Biochemist: The target is a bacterial RNA polymerase sigma factor of the sigma-70 family.

Target sequence: MDAERRIRRNIEDILQNHDQEIMTIDAQIEAERAALEADLESIRARAYPSIKYDDVRVQTTSDPDSKMVHIVEAIERRRKRAERNIAALEERRRQIEAVYHNILSLDTKSKCVLLTLYYPKRTYEEAAEILNVDVSTIARRRKDAIASLVKRFWHTEKNRLPANEEKCVKI

Starting minibinder: MIERLSGSGAYRVRYRDPDTGETYDVIAYFNSNGDVKFVRIDGDLYFYFFFPLSDEIERIIREAVRRVR

Modelled complex:
């Protein structure tokens, strides 16, 4: 019951904002890539303090191999975080598209009312005119269609393993 | 400490768990109805969407959201 309500609220948010959500996710993926490159540069700069053109970074301390291992490990941790974040964004993108694809599998009245209201987004009055029904009929059909969509989406998605819950664990 | 991030409906919450002593840097993103949409915890991205997250992560999110209130 809590899960079904959570899905309904999220589906309604996706329906209202589909194109904006996709654009935002794609921008966030690019921002993750840019942030990764900046962070890797910062890690390298701290490991090798800025020695301009006179490169005397030869380590005379007790264990230069140990320092290099730590730098490599730090770089790999940061890369893996970016990979996990991008994978999470790509999964979210897939879930947004899955809402649309689950609409296509609904009965005709439910499919038509949701496509007319949201793809593209329209007012109830515009949808009522297109479908040649009263606005109250749009409201009722939308309510029934979202209930059907929530049930269908739950069934198609609940059996996917939550592949990513460990990928976001911090050490 | 709480900081609203400009223009995004996001809040940054930095806190220490009094039981474990662990510090967390959480950025919580809210949708227009006030529900948490997703969070970053120390740079790691979590979507609070269809499936529950681990109990530890949900506890961190819940505390961060409580502080934003």
């Amino acid at each position: 019951m809590d899960a079904e309500r959570r899905i309904r609220r999220n589906i309604e948010d996706i329906l209202q904002n589909h194109d904006q959500e996709i654009m935002t996710i794609d921008a966030q993926i690019e921002a993750e890539r840019a942030a990764l490159e900046a962070d890797l540069e910062s890690i390298r700069a701290r490991a090798y303090p800025s020695i301009k053109y006179d490169d005397v970074r030869v380590q005379t301390t007790s264990d230069p191999d140990s320092k290099m291992v730590h730098i490599v490990e730090a770089i790999e941790r940061r890369r893996k975080r970016a990979e996990r974040n991008i994978a999470a964004l790509e999964e979210r993108r897939r879930q947004i598209e899955a809402v649309y694809h689950n609409i296509l599998s609904l009965d005709t009245k439910s499919k038509c009312v949701l496509l007319t209201l949201y793809y593209p987004k329209r007012t109830y009055e515009e949808a009522a005119e297109i479908l040649n029904v009263d606005v109250s009929t749009i409201a009722r059909r939308r309510k029934d269609a979202i209930a059907s969509l929530v049930k269908r989406f739950w069934h198609t998605e609940k059996n996917r393993l939550p592949a990513n819950e460990e990928k976001c664990v911090k050490i | 400490m709480i900081e609203r991030l400009s223009g995004s409906g996001a809040y940054r919450v930095r806190y220490r768990d009094p039981d474990t002593g662990e510090t967390y840097d959480v950025i919580a993103y809210f949708n227009s109805n006030g529900d948490v949409k997703f969070v970053r915890i120390d740079g790691d991205l979590y979507f609070y969407f269809f499936f529950p997250l681990s109990d530890e992560i949900e506890r961190i999110i819940r505390e961060a959201v409580r502080r934003v209130r």

Structural biologist: None of these binders has been made or tested; all structures and binding effects are predictions.

Biochemist: Say what the binder edits D42N/D44P/L45Q do to the interaction.

Structural biologist: They loosen it greatly in the prediction, leaving no reliable pose. Originally, binder D44 forms a salt bridge with target R84, and binder L45 rests against target N85 and L89. Proline may distort their strand and glutamine may weaken that packing, but the effects can't be separated.

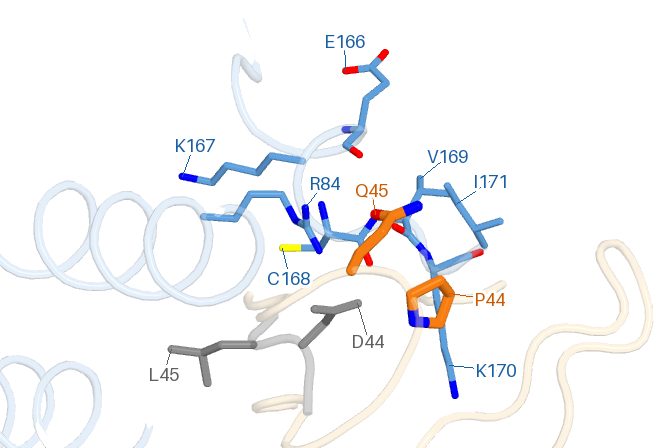
L45Q and D44P overlaid on the earlier pose, with old side chains gray, new ones orange and target residues, including R84 and C168, blue. In every panel, a dashed line is a polar contact in that particular model; the text counts only contacts that most of the models share.

Biochemist: Would the E58L variant bind less well than the running best, still the starting design?

Structural biologist: Yes, far less well, with no convincing pose predicted. E58, on the binder's helix, has no steady target contact here, so contacts don't explain the loss.

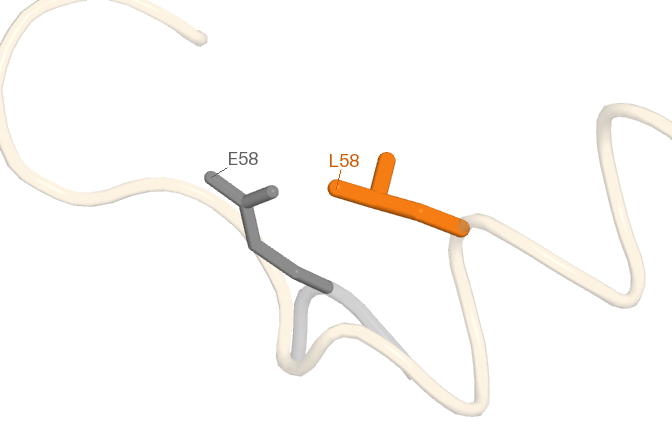
E58L overlaid on the earlier pose, with no target residue near enough to draw.

Biochemist: Should I expect K37E/Y48M/F50W to leave binding intact, or change it?

Structural biologist: Expect a large change for the worse, and no dependable pose. Binder K37 pairs with target E21, which glutamate would probably repel. Tryptophan might also crowd the site that binder loop residue F50 occupies against target I7, Q95 and F153.

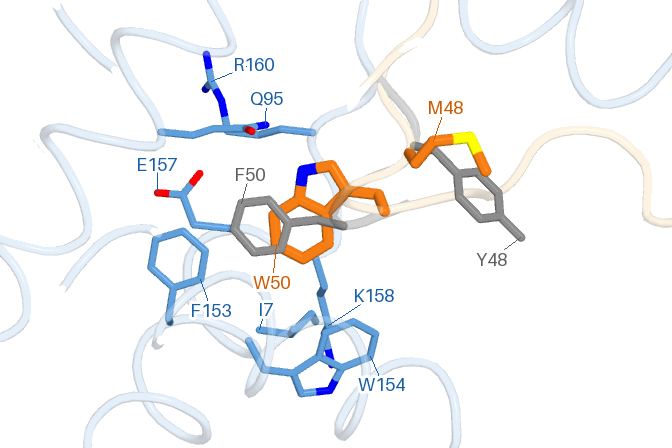
F50W and Y48M, with target residues including I7, Q95 and F153.

Biochemist: True or false: R16F/F49G/P52R changes binding very little.

Structural biologist: False; predicted binding improves, making this the running best. Binder position 49 trades ring packing on target N10, I14, R92 and Q95 for backbone hydrogen bonds to target R6 and N10, while binder F50 gains target I11 and I14. Glycine may let the loop settle closer. Binder F16 has no steady contact and R52 only grazes the target, though no edit is isolated.

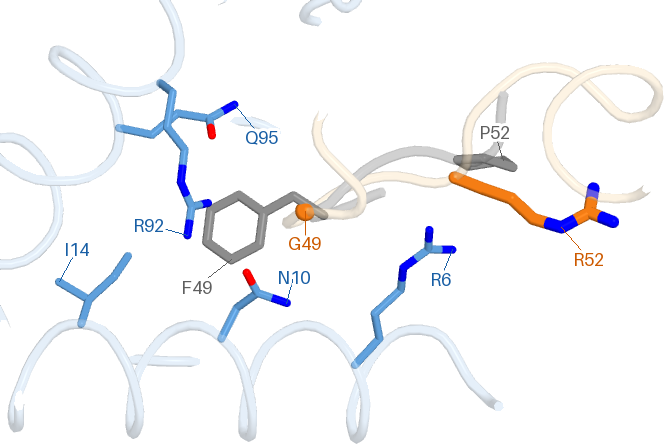
F49G and P52R, with target R6, N10, I14, R92 and Q95.

Biochemist: Does F50V/R52D/S54K outperform the running best?

Structural biologist: No, it is predicted to underperform badly. The pose shifts, and binder V50 loses the packing on target I7, I11, I14 and F153, perhaps because valine is too short. Binder D52 pairs with target R9 and binder K54 meets target C168, apparently without compensating.

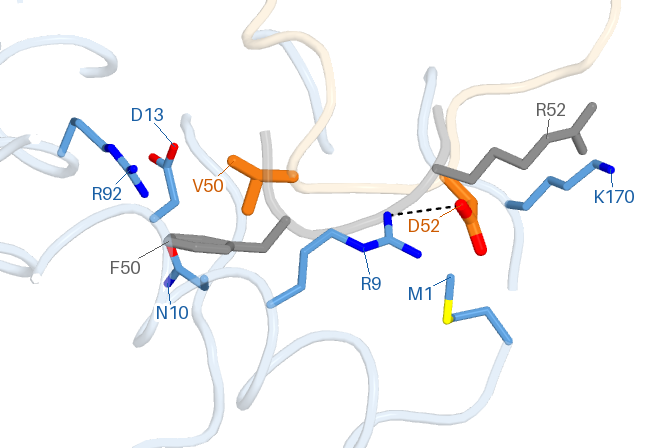
F50V and R52D, with the old binder overlaid on the new pose, near target R9, N10 and K170.

Biochemist: Say what F50N alone does to the interaction.

Structural biologist: It sharply loosens the modelled interaction. A hydrogen bond to target N10 replaces all the ring's packing, suggesting that this largely hydrophobic patch needs a nonpolar partner.

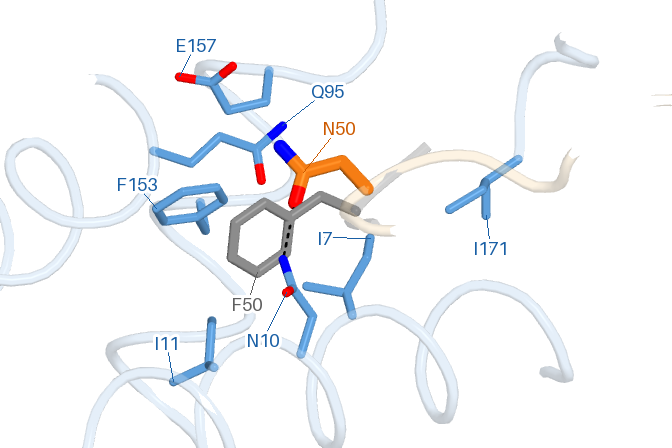
F50N, with target residues including I7, N10 and F153.

Biochemist: Would K37S/F50L/R52Q bind less well than the running best?

Structural biologist: Yes, far less well, by prediction. Binder S37 loses the salt bridge to target E21, whereas binder L50 keeps most of the packing and Q52 gains a backbone hydrogen bond to target E157. The lost charge pair is a plausible but unproven cause.

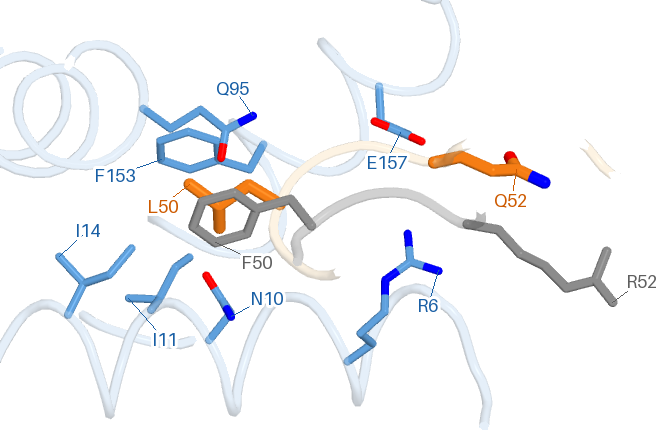
F50L and R52Q, with target residues including I14, F153 and E157.

Biochemist: Should I expect F38Y/D44E/R62E to leave binding intact, or change it?

Structural biologist: Expect a change for the better; all three edits carry forward. On the binder's strands, Y38 now hydrogen-bonds to target Q28, presumably through its added hydroxyl, and the longer E44 keeps the salt bridge to target R84 while packing against it. Binder E62 makes no steady contact. No single edit can take the credit.

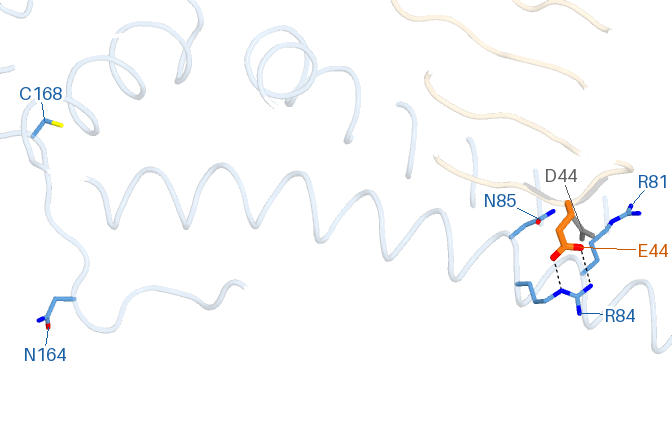
D44E, with target residues including R81, R84 and N85.

Biochemist: True or false: N33E/G49F/F50L changes binding very little.

Structural biologist: False; computed binding deteriorates severely. Binder F49 lies against target N10 and R92, the pose moves, and binder L50 only skims the hydrophobic patch. The ring may keep its neighbor from seating, though the edits are confounded.

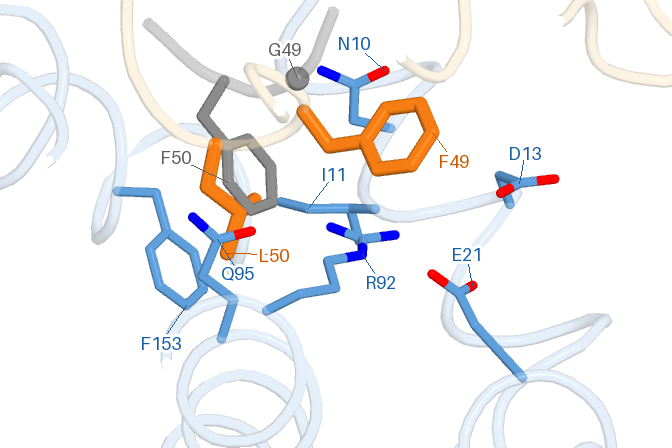
F50L and G49F, with target residues including N10, R92 and F153.

Biochemist: Does L45I/F50N/F51P outperform the running best?

Structural biologist: No, it underperforms in the prediction. In a shifted pose, binder N50 leaves the hydrophobic patch and I45 loses target A88. Binder P51, lacking an amide hydrogen, also gives up a backbone hydrogen bond to target R6. Any of these could contribute.

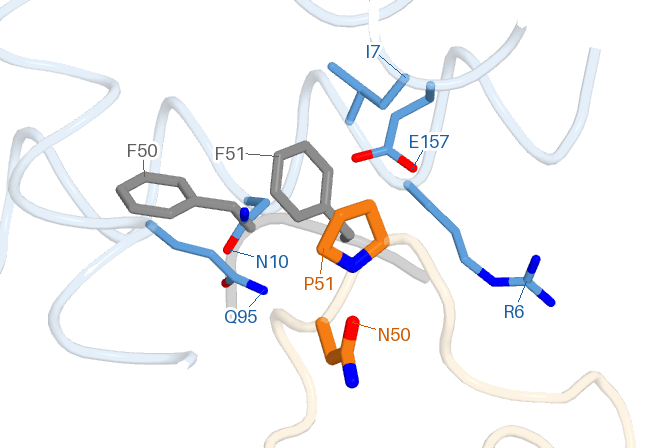
F50N and F51P, with the old binder overlaid on the new pose, near target R6, Q95 and E157.

Biochemist: Say what G49F does by itself.

Structural biologist: It loosens the predicted interaction. The ring regains target N10, I14, R92 and Q95, but the backbone hydrogen bond to target R6 disappears, and binder F51 loses target E157. Loop shape seems to matter more here than added packing.

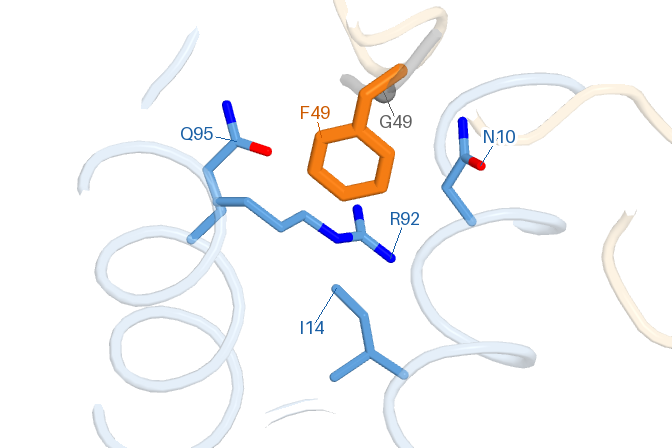
G49F, with target N10, I14, R92 and Q95.

Biochemist: Would G49E bind less well than the running best?

Structural biologist: Yes, its computed binding is weaker. Binder E49 forms a salt bridge with target R92 but sits near the like-charged target D13, and binder F50 loses target V99. With aromatic and acidic replacements both falling short, this position may simply prefer having no side chain.

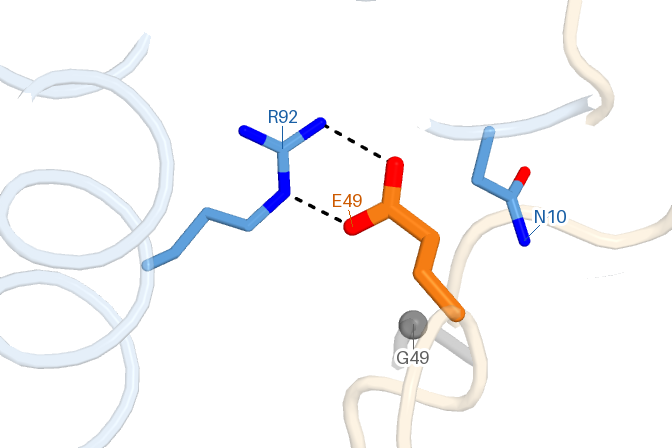
G49E, with target N10 and R92.

Biochemist: Should I expect F50L alone to leave binding intact, or change it?

Structural biologist: Expect an improvement; this becomes the running best. Binder L50 retains target I7, N10, I14, Q95 and F153 and adds a backbone hydrogen bond to that Q95. Binder Y48 and G49 gain backbone hydrogen bonds to target N10, and binder F51 reaches target F153. Leucine may seat the loop more snugly, so the earlier designs containing it probably suffer from their other edits or different background.

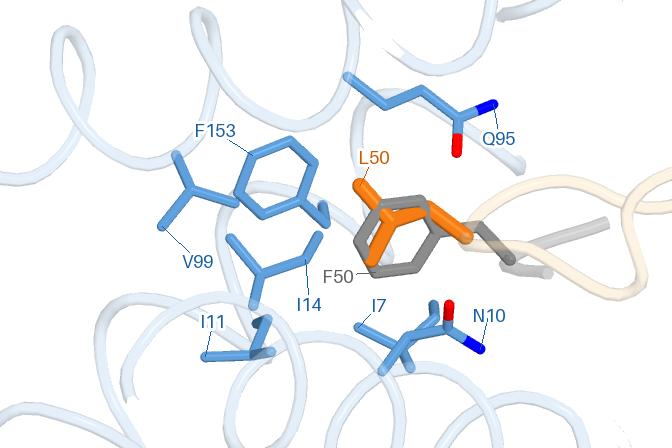
F50L, with target residues including I7, I14, Q95 and F153.

Biochemist: True or false: N31A/D35S/R52L changes binding very little.

Structural biologist: False; predicted binding deteriorates greatly. Binder S35 loses the salt bridge to target R9. Binder L52 lies against target A3, giving up backbone hydrogen bonds to target E157 and R160, and nearby loop contacts also vanish. Either loss could matter.

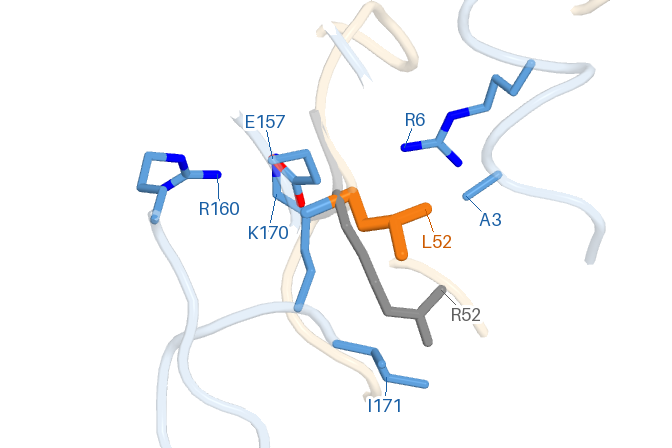
R52L, with target residues including A3, E157 and R160.

Biochemist: Does R40Y/E44D/L50E outperform the running best?

Structural biologist: No, its modelled binding is far worse. The pose shifts and binder E50 abandons the hydrophobic patch, probably because burying a charge is costly. Binder Y40 also offers target E32 only a hydrogen bond in place of a salt bridge.

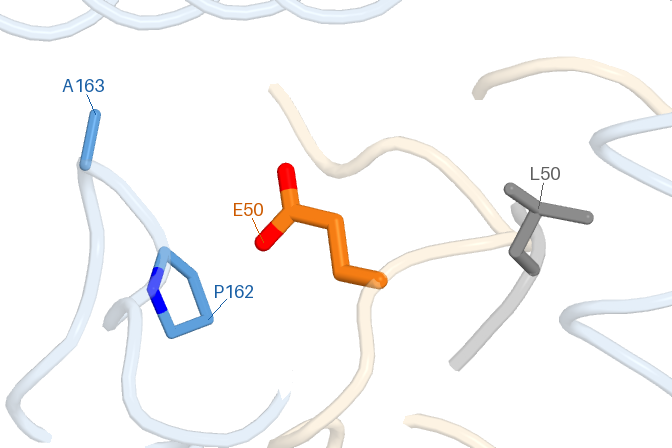
L50E, with the old binder overlaid on the new pose, near target P162 and A163.

Biochemist: Say what E58L does to the current running best.

Structural biologist: It loosens the computed interaction. Binder E58 now has a salt bridge to target R6; leucine removes it and the pose shifts. That can't be the whole explanation, since the edit also hurts the starting design, which lacks this bridge.

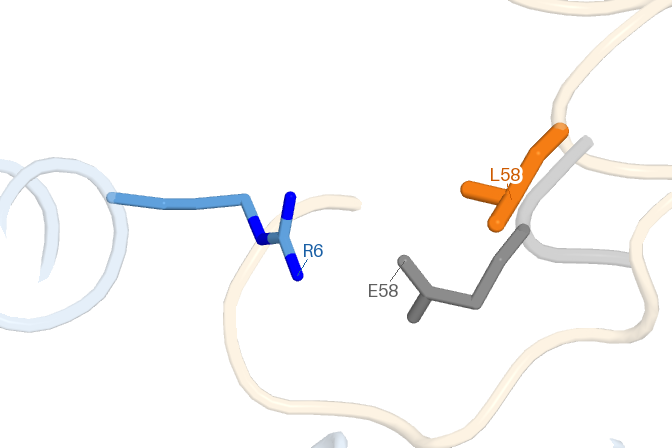
E58L, with target R6.

Biochemist: Would Y46F bind less well than the running best?

Structural biologist: No, it is predicted to bind about as well, and the edit isn't kept. Binder strand residue Y46 only brushes target E166, and phenylalanine makes no steady contact, so the hydroxyl seems dispensable.

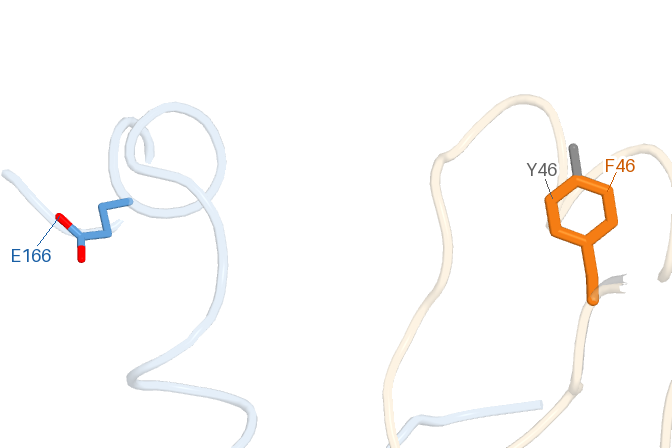
Y46F, with target E166.

Biochemist: Which design is best overall?

Structural biologist: The one carrying R16F/F38Y/D44E/F49G/F50L/P52R/R62E. It is predicted to bind far better than the start, with a confidently modelled interface.

Final sequence: MIERLSGSGAYRVRYFDPDTGETYDVIAYFNSNGDVKYVRIDGELYFYGLFRLSDEIERIIEEAVRRVR

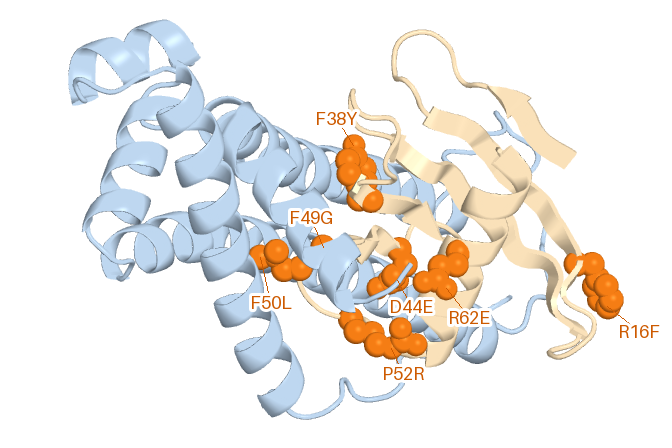
The final complex, with the target pale blue, the binder pale orange and side chains that differ from the start as orange spheres.

Biochemist: What does this target want from a binder?

Structural biologist: The predictions favor a binder loop with glycine at 49, whose backbone hydrogen-bonds to target R6 and N10, and a hydrophobic residue at 50, leucine ahead of phenylalanine, against target I7, I14 and F153. Binder F51 extends that packing, while binder L45 and F47 cover target A88 and L89.

Around these, they favor complementary polar groups: binder D35, K37, Y38, R40, E44 and E58 meet target R9, E21, Q28, E32, R84 and R6, respectively, although most are never edited alone. They argue against a polar residue at binder position 50, phenylalanine or glutamate at 49, leucine at 58 and, less certainly, giving up the other salt bridges.